A nanobody against a Chloroflexota response regulator

A surface that mixes hydrophobic side chains, charges and exposed backbone poses a chemical problem: a binder must cover the nonpolar parts without stranding polar groups away from water. The surface here belonged to a response regulator from Chloroflexota, possibly a single domain of it. All structures and effects were predicted by computation and assessed at the interface, not measured.

Target sequence: MADAIMIVDDDRDFRTTLHEISQDEGWGVVSTEDGYQAIQLASMSPFDLVFMDIRMPGIDGVETFLKIKETLPECMVVMMTGHADQSLIKKALREGAITCLRKPVSIEQVLEIASKALPQR

Starting nanobody: EVQLVESGGGLVQPGGSLRLSCAASGVTGSIYSMGWFRQAPGKGREFVATHNLLVPGGRTNYADSVKGRFTISRDNAGNSVYLQMNSLRAEDTAVYYCLFKIDSDDPGYYVYAYWGQGTQVTVSS

Computed backbone of the complex, before any changes:
């Protein structure tokens, strides 16, 4: 019933903060630090919006995004990174990522993007 | 300040055609892509079409649901994007938004997504 946001980031404090804000806004939020787990979650449940860290242990965020796109082609994906990894940023944009944020990501950036991606209630 | 203005929406019967336009002003950075999304009542915004400028020669991509019926194009100056919509169906009813992805000087963004205000398309008998 509630719209779903998935957050894929290995920064625990960031994930916790977004969960708290999402509860206040009434958004359904699922978070994980693992790109493989993110792919599995996307295969089991629809998400309208994904915030995806580019650099993660194991599978990187761009590869994770491409796999999620196979099961959720309509999902909006926003990349996040603290490093200017231009080749990965450009690859994500070529494949349809909406934008790429510089970490640390602010609450205002999340709220602005979510307001555009999610159904109005 | 970048501003996008959509136009060309309206009421049309099934099987009809519309042409949407989106004009950008205030662009000071490189445009990476131009495209269209749509939002039906009770849903999030969904991808419709894009003209990707990060690929040499450019590349267009379409959602499966509109492929063969919709055509994205841009003007020679590169600051306007169009969506020709043919063979319209009831499920195409939505607010259509243009989206430009532009190089950003903002410290919070590597690329900024600029959205238009939206134009309503209604396909109804």
């Amino acid at each position: 019933m509630a719209d779903a946001i998935m957050i894929v980031d290995d920064d625990r404090d960031f994930r916790t903060t977004l969960h708290e804000i999402s509860q206040d806004e009434g958004w359904g939020v699922v978070s994980t630090e693992d790109g493989y787990q993110a792919i599995q979650l996307a295969s089991m449940s629809p998400f309208d919006l994904v915030f995806m860290d580019i650099r993660m242990p194991g599978i990187d965020g761009v590869e994770t995004f491409l796999k999620i796109k196979e099961t959720l082609p309509e999902c909006m994906v926003v990349m996040m990174t603290g490093h200017a990894d231009q080749s990965l940023i450009k690859k994500a944009l070529r494949e349809g990522a909406i934008t790429c944020l510089r970490k640390p990501v602010s609450i205002e950036q999340v709220l602005e993007i979510a307001s555009k991606a999610l159904p109005q209630r | 300040e970048v501003q996008l203005v959509e136009s060309g929406g309206g009421l049309v019967q099934p099987g009809g055609s519309l042409r949407l336009s989106c004009a950008a002003s205030g662009v000071t950075g490189s445009i990476y892509s131009m495209g269209w999304f749509r939002q039906a009542p009770g849903k999030g915004r969904e991808f419709v079409a894009t003209h990707n400028l990060l690929v040499p020669g450019g590349r267009t991509n379409y959602a499966d649901s509109v492929k063969g019926r919709f055509t994205i194009s841009r003007d020679n100056a590169g600051n306007s994007v169009y969506l020709q919509m043919n063979s319209l169906r009831a499920e195409d009813t939505a607010v259509y938004y243009c989206l430009f992805k532009i190089d950003s000087d903002d410290p919070g963004y590597y690329v900024y997504a600029y959205w238009g205000q939206g134009t309503q398309v209604t396909v109804s008998s």

Residues are numbered sequentially along each chain, not by an antibody scheme. The nanobody's CDR3 loop lay along a target strand that included Cys100 to Arg102, while CDR1 and CDR2 met the helix bearing Leu93 and Arg94. Each round altered the best nanobody so far, called the reference, and was judged against it.

The first round combined Ser33→Gly in CDR1 with Tyr110→Phe in CDR3, and predicted affinity rose. Position 33 made no steady target contact in either form. Phe110 gave up the tyrosine's hydrogen bond to the backbone of target His83 but still packed against Thr81, Ala84, Ile89 and the strand. The hydroxyl thus seemed dispensable, although neither change could be credited alone. Both entered the reference.

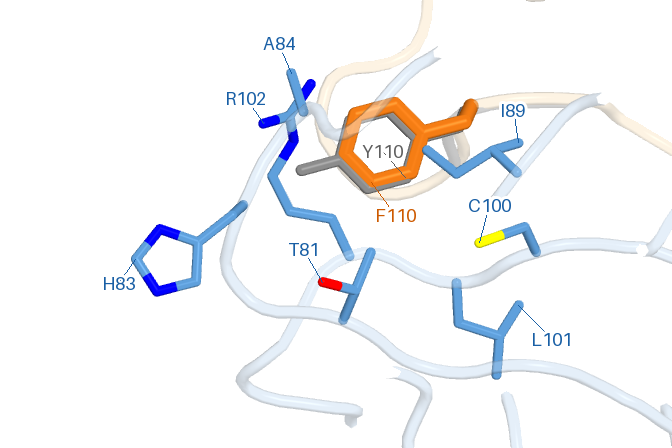
Tyr110→Phe near target Thr81, His83, Ala84 and Ile89, with the old side chain gray, the new one orange and target residues blue. In every panel, a dashed line is a polar contact in that particular model; the text follows the consensus of the predictions, so the two can differ.

Tyr109→Lys in CDR3 was predicted to be very harmful. The tyrosine had rested on target Leu101 and Gln109, whereas the lysine variant could not be placed reliably. A flexible, charged chain was probably a poor substitute for a broad ring against leucine.

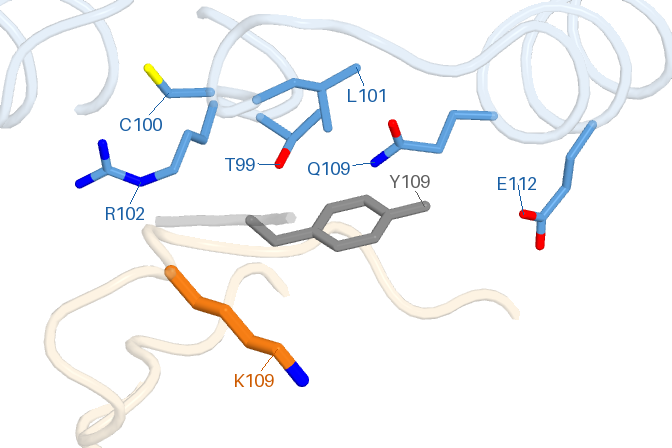
Tyr109→Lys with target Leu101, Gln109 and Glu112.

Pro107→Asp, also in CDR3, was expected to reduce affinity sharply. Aspartate kept the backbone hydrogen bond to target Arg102 but formed no salt bridge with it. Farther away, nanobody framework residues Gln39 and Arg45 lost hydrogen bonds to the target backbone at Lys116 to Leu118. Removing proline's rigid ring may have unsettled the loop and shifted the binder.

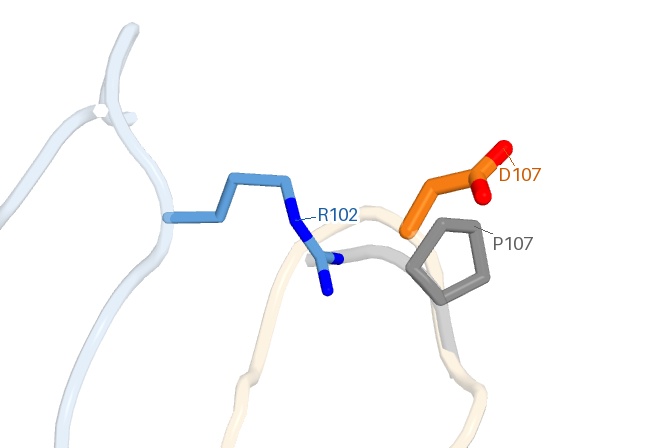
Pro107→Asp beside target Arg102.

With Pro107→Glu, predicted affinity fell. The longer acid only grazed target Arg102, and some of the same framework bonds disappeared. Neither acid exploited the nearby positive charge, suggesting that backbone shape mattered more here.

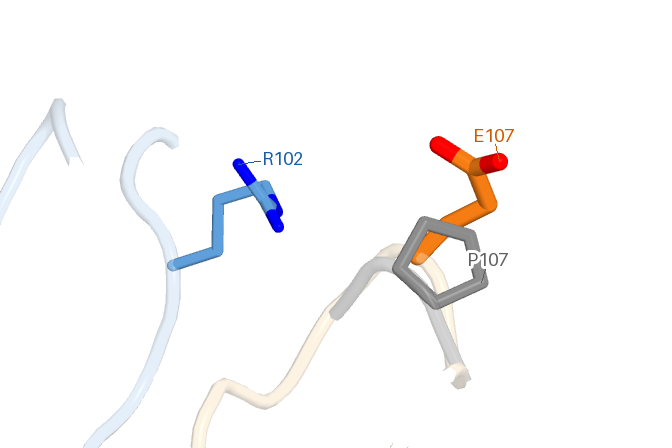
Pro107→Glu beside target Arg102.

The predicted effect of Leu54→Phe in CDR2 was negative. The ring touched the same target residues as leucine, Lys90, Leu93 and Arg94, while the neighboring nanobody Val55 lost contact with Arg94. The added bulk reached nothing new and may have nudged the loop off the helix.

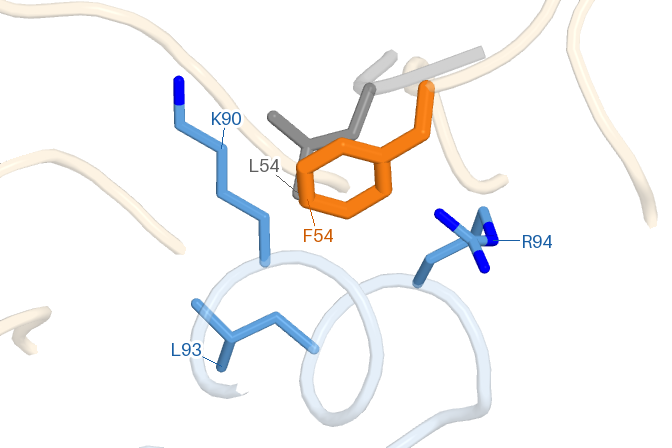
Leu54→Phe against target Lys90, Leu93 and Arg94.

For Asn52→Lys in CDR2, predicted affinity dropped steeply. Asparagine had packed against target Arg94 and hydrogen-bonded to its backbone. The variant yielded no trustworthy binding geometry, but a long cation beside an arginine plausibly fitted less well than a short, neutral amide.

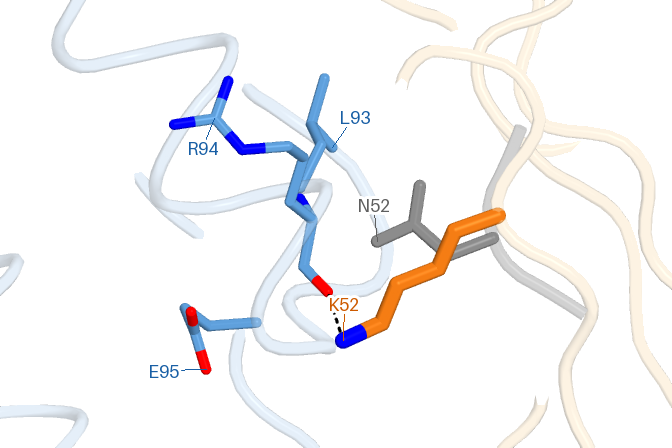
Asn52→Lys near target Leu93, Arg94 and Glu95.

Leu99→Phe, at the base of CDR3, was predicted to be harmful. Leucine had scarcely reached target Ile98, whereas phenylalanine packed against it, as now did nanobody Ala113 and Trp115. These added contacts did not account for the loss, and the leucine stayed.

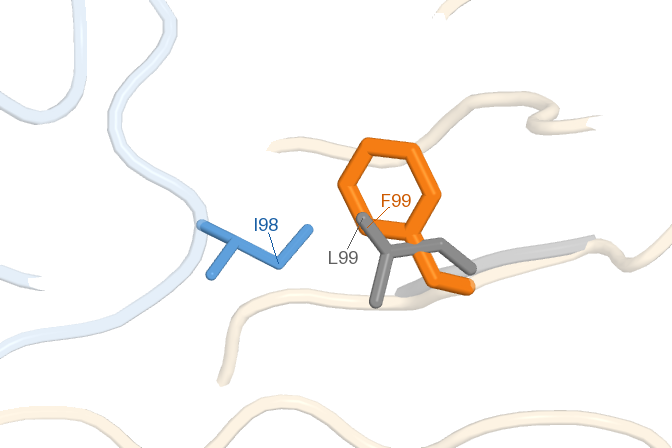
Leu99→Phe beside target Ile98.

Tyr112→Arg in CDR3 was expected to enhance affinity. The tyrosine's hydrogen bond to target Glu112 vanished, and arginine merely brushed that residue and Thr99. Nanobody Val111, however, gained a backbone hydrogen bond to target Cys100, while Pro107 lost its bond to Arg102. Closer strand pairing or longer-range attraction to the glutamate may have helped, though no salt bridge appeared. Arg112 joined the reference.

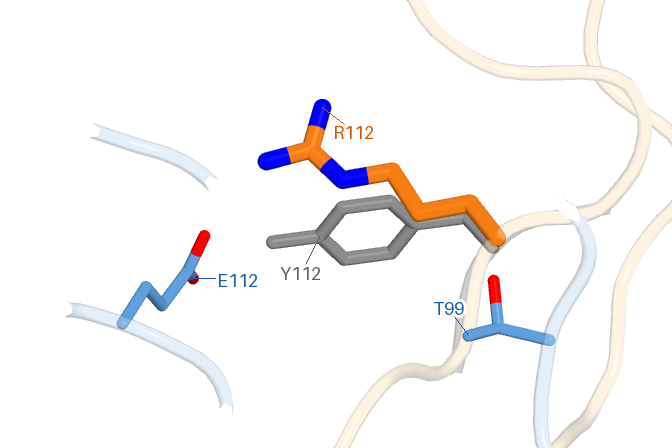
Tyr112→Arg near target Thr99 and Glu112.

After Phe110→Trp, predicted affinity rose. Tryptophan preserved the packing against target Thr81, His83, Ala84, Ile89, Cys100 and Arg102, along with the backbone bond to Cys100, and added a hydrogen bond to the backbone of Thr81. The indole, which carries an NH donor on a large nonpolar face, apparently suited a pocket lined with both hydrophobic and polar groups. This variant became the reference.

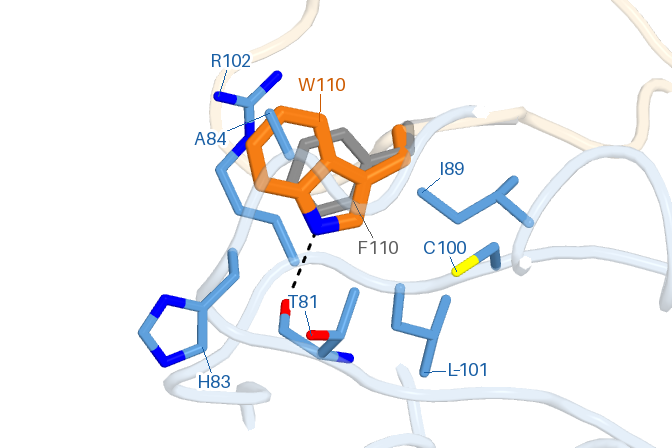
Phe110→Trp among target Thr81, His83, Ala84, Ile89 and Cys100.

Together, Leu54→Val and Val111→Phe were expected to reduce affinity. The shorter Val54 no longer reached target Lys90. Phe111 spread from target Leu93 onto Ile89 and Ala97 to Cys100, and nanobody Arg112 gained a salt bridge to target Glu112. Yet nanobody Tyr32 and Asn52 lost packing on the helix. A weaker fit there may have outweighed the gains, but the two changes could not be separated.

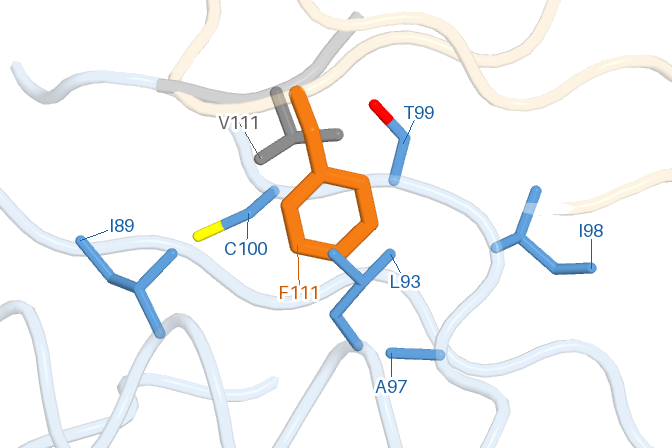
Val111→Phe among target Ile89, Leu93 and Ala97 to Cys100.

Tyr109→Glu had a strongly negative predicted effect. Glutamate made only glancing contact with target Leu101, Gln109 and their neighbors, where tyrosine had packed. Since both charges fared badly here, loss of the ring was a likelier cause than the sign of the charge.

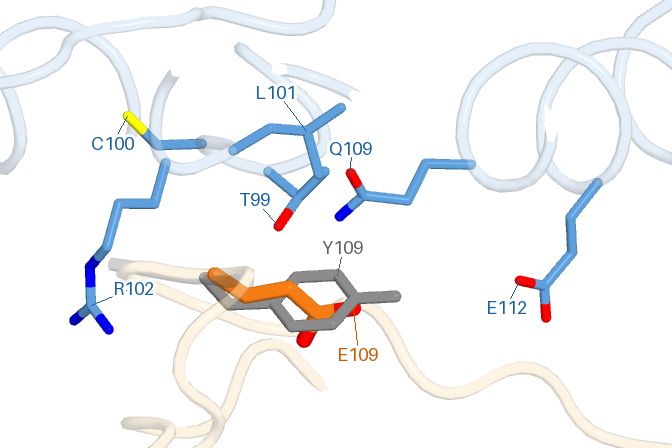
Tyr109→Glu with target Cys100 to Arg102 and Gln109.

Tyr109→Lys, repeated on the current reference, was expected to reduce affinity greatly. Packing on target Leu101 and Gln109 again gave way to an uncertain placement, so Arg112 and Trp110 had not made the tyrosine expendable.

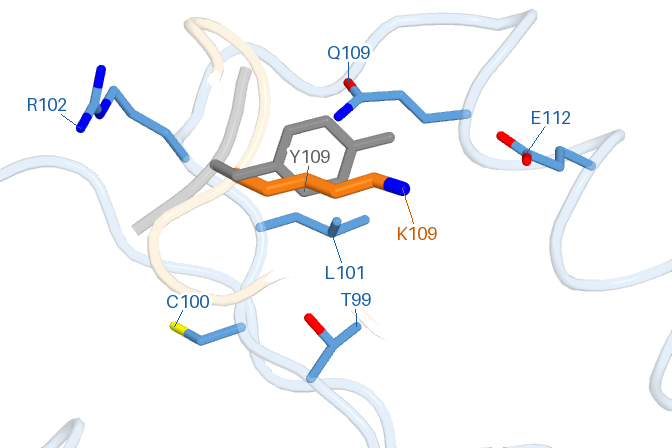
Tyr109→Lys with target Thr99 to Arg102, Gln109 and Glu112.

With Tyr32→Trp in CDR1, predicted affinity declined. Tryptophan kept the contacts with target Lys90 and Leu93 and also reached Ile89, while nanobody Arg59 gained a salt bridge to target Glu95. Nothing in these contacts explained the decline.

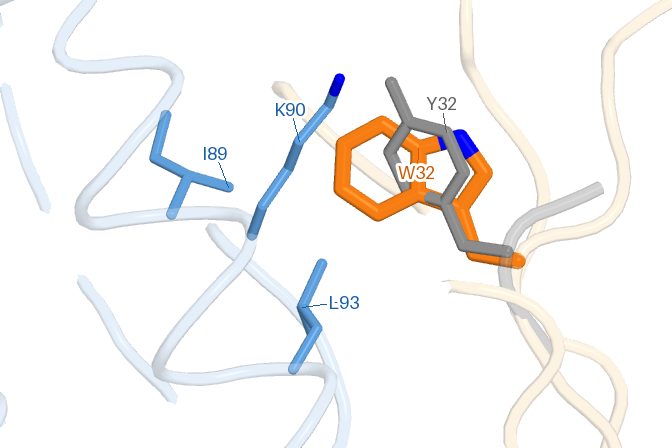
Tyr32→Trp against target Ile89, Lys90 and Leu93.

Val111→His was predicted to be severely harmful. Histidine retained the backbone bonds to target Thr99 and Cys100 and packed on Ile89 as well as Leu93, but nanobody Tyr32 and Leu54 both lost Lys90. As with phenylalanine, a ring here may have crowded the helix, and burying polar nitrogens probably added a cost.

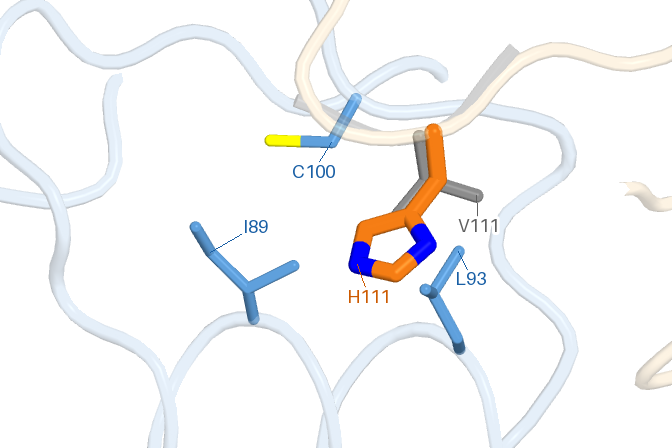
Val111→His near target Ile89, Leu93 and Cys100.

The pair Gly108→Ala and Arg112→Val had a negative predicted effect. Ala108 kept the backbone-mediated bonds to target Arg102 and Gln109, and Val112, like arginine, only skimmed Thr99. The contacts left the cause open: restricted backbone freedom or the lost charge could have been responsible.

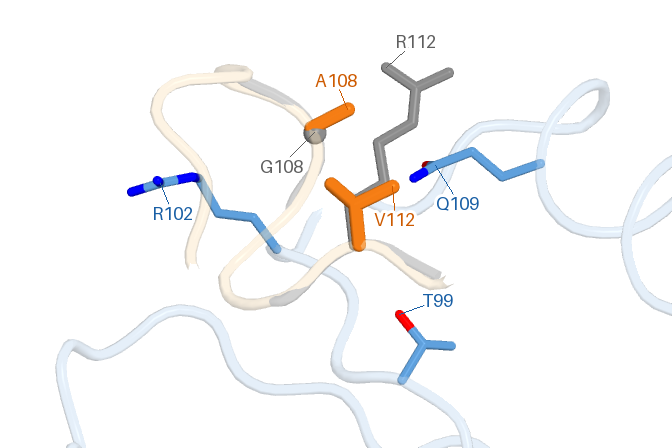
Gly108→Ala and Arg112→Val with target Thr99, Arg102 and Gln109.

The best design was therefore the reference from the ninth round, which differed from the start by Ser33→Gly, Tyr110→Trp and Tyr112→Arg. Its interface was modelled with confidence, and its predicted affinity was far higher than the starting design's.

Final nanobody: EVQLVESGGGLVQPGGSLRLSCAASGVTGSIYGMGWFRQAPGKGREFVATHNLLVPGGRTNYADSVKGRFTISRDNAGNSVYLQMNSLRAEDTAVYYCLFKIDSDDPGYWVRAYWGQGTQVTVSS

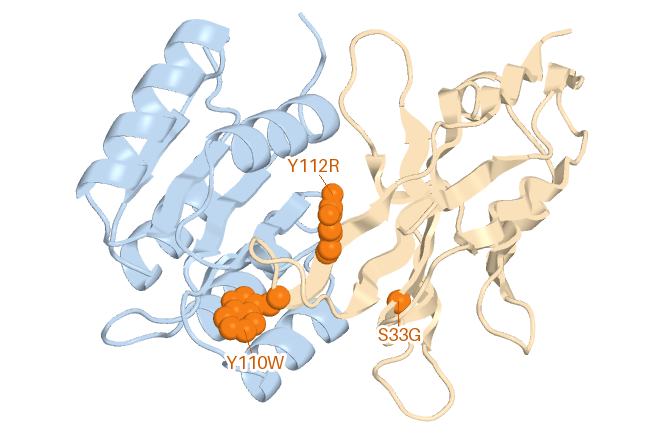
The final complex, with the target pale blue, the nanobody pale orange and side chains differing from the start as orange spheres.

Overall, the predictions favored a CDR3 whose backbone paired with the target from Thr99 to Arg102. On the nanobody, they favored proline at 107, tyrosine over either charge at 109, a large aromatic with a hydrogen-bond donor reaching target Thr81 at 110, compact valine at 111 and arginine over tyrosine at 112. Gly108 was retained but never tested alone. Against the helix, they favored Tyr32, the small amide of Asn52 and aliphatic Leu54, while framework Phe37, Arg45 and Trp115 covered target Met76, Ile98 and Lys116. They argued against the charges tried at 52, 107 and 109, and against extra bulk at 32, 54, 99 and 111, even when it added contacts.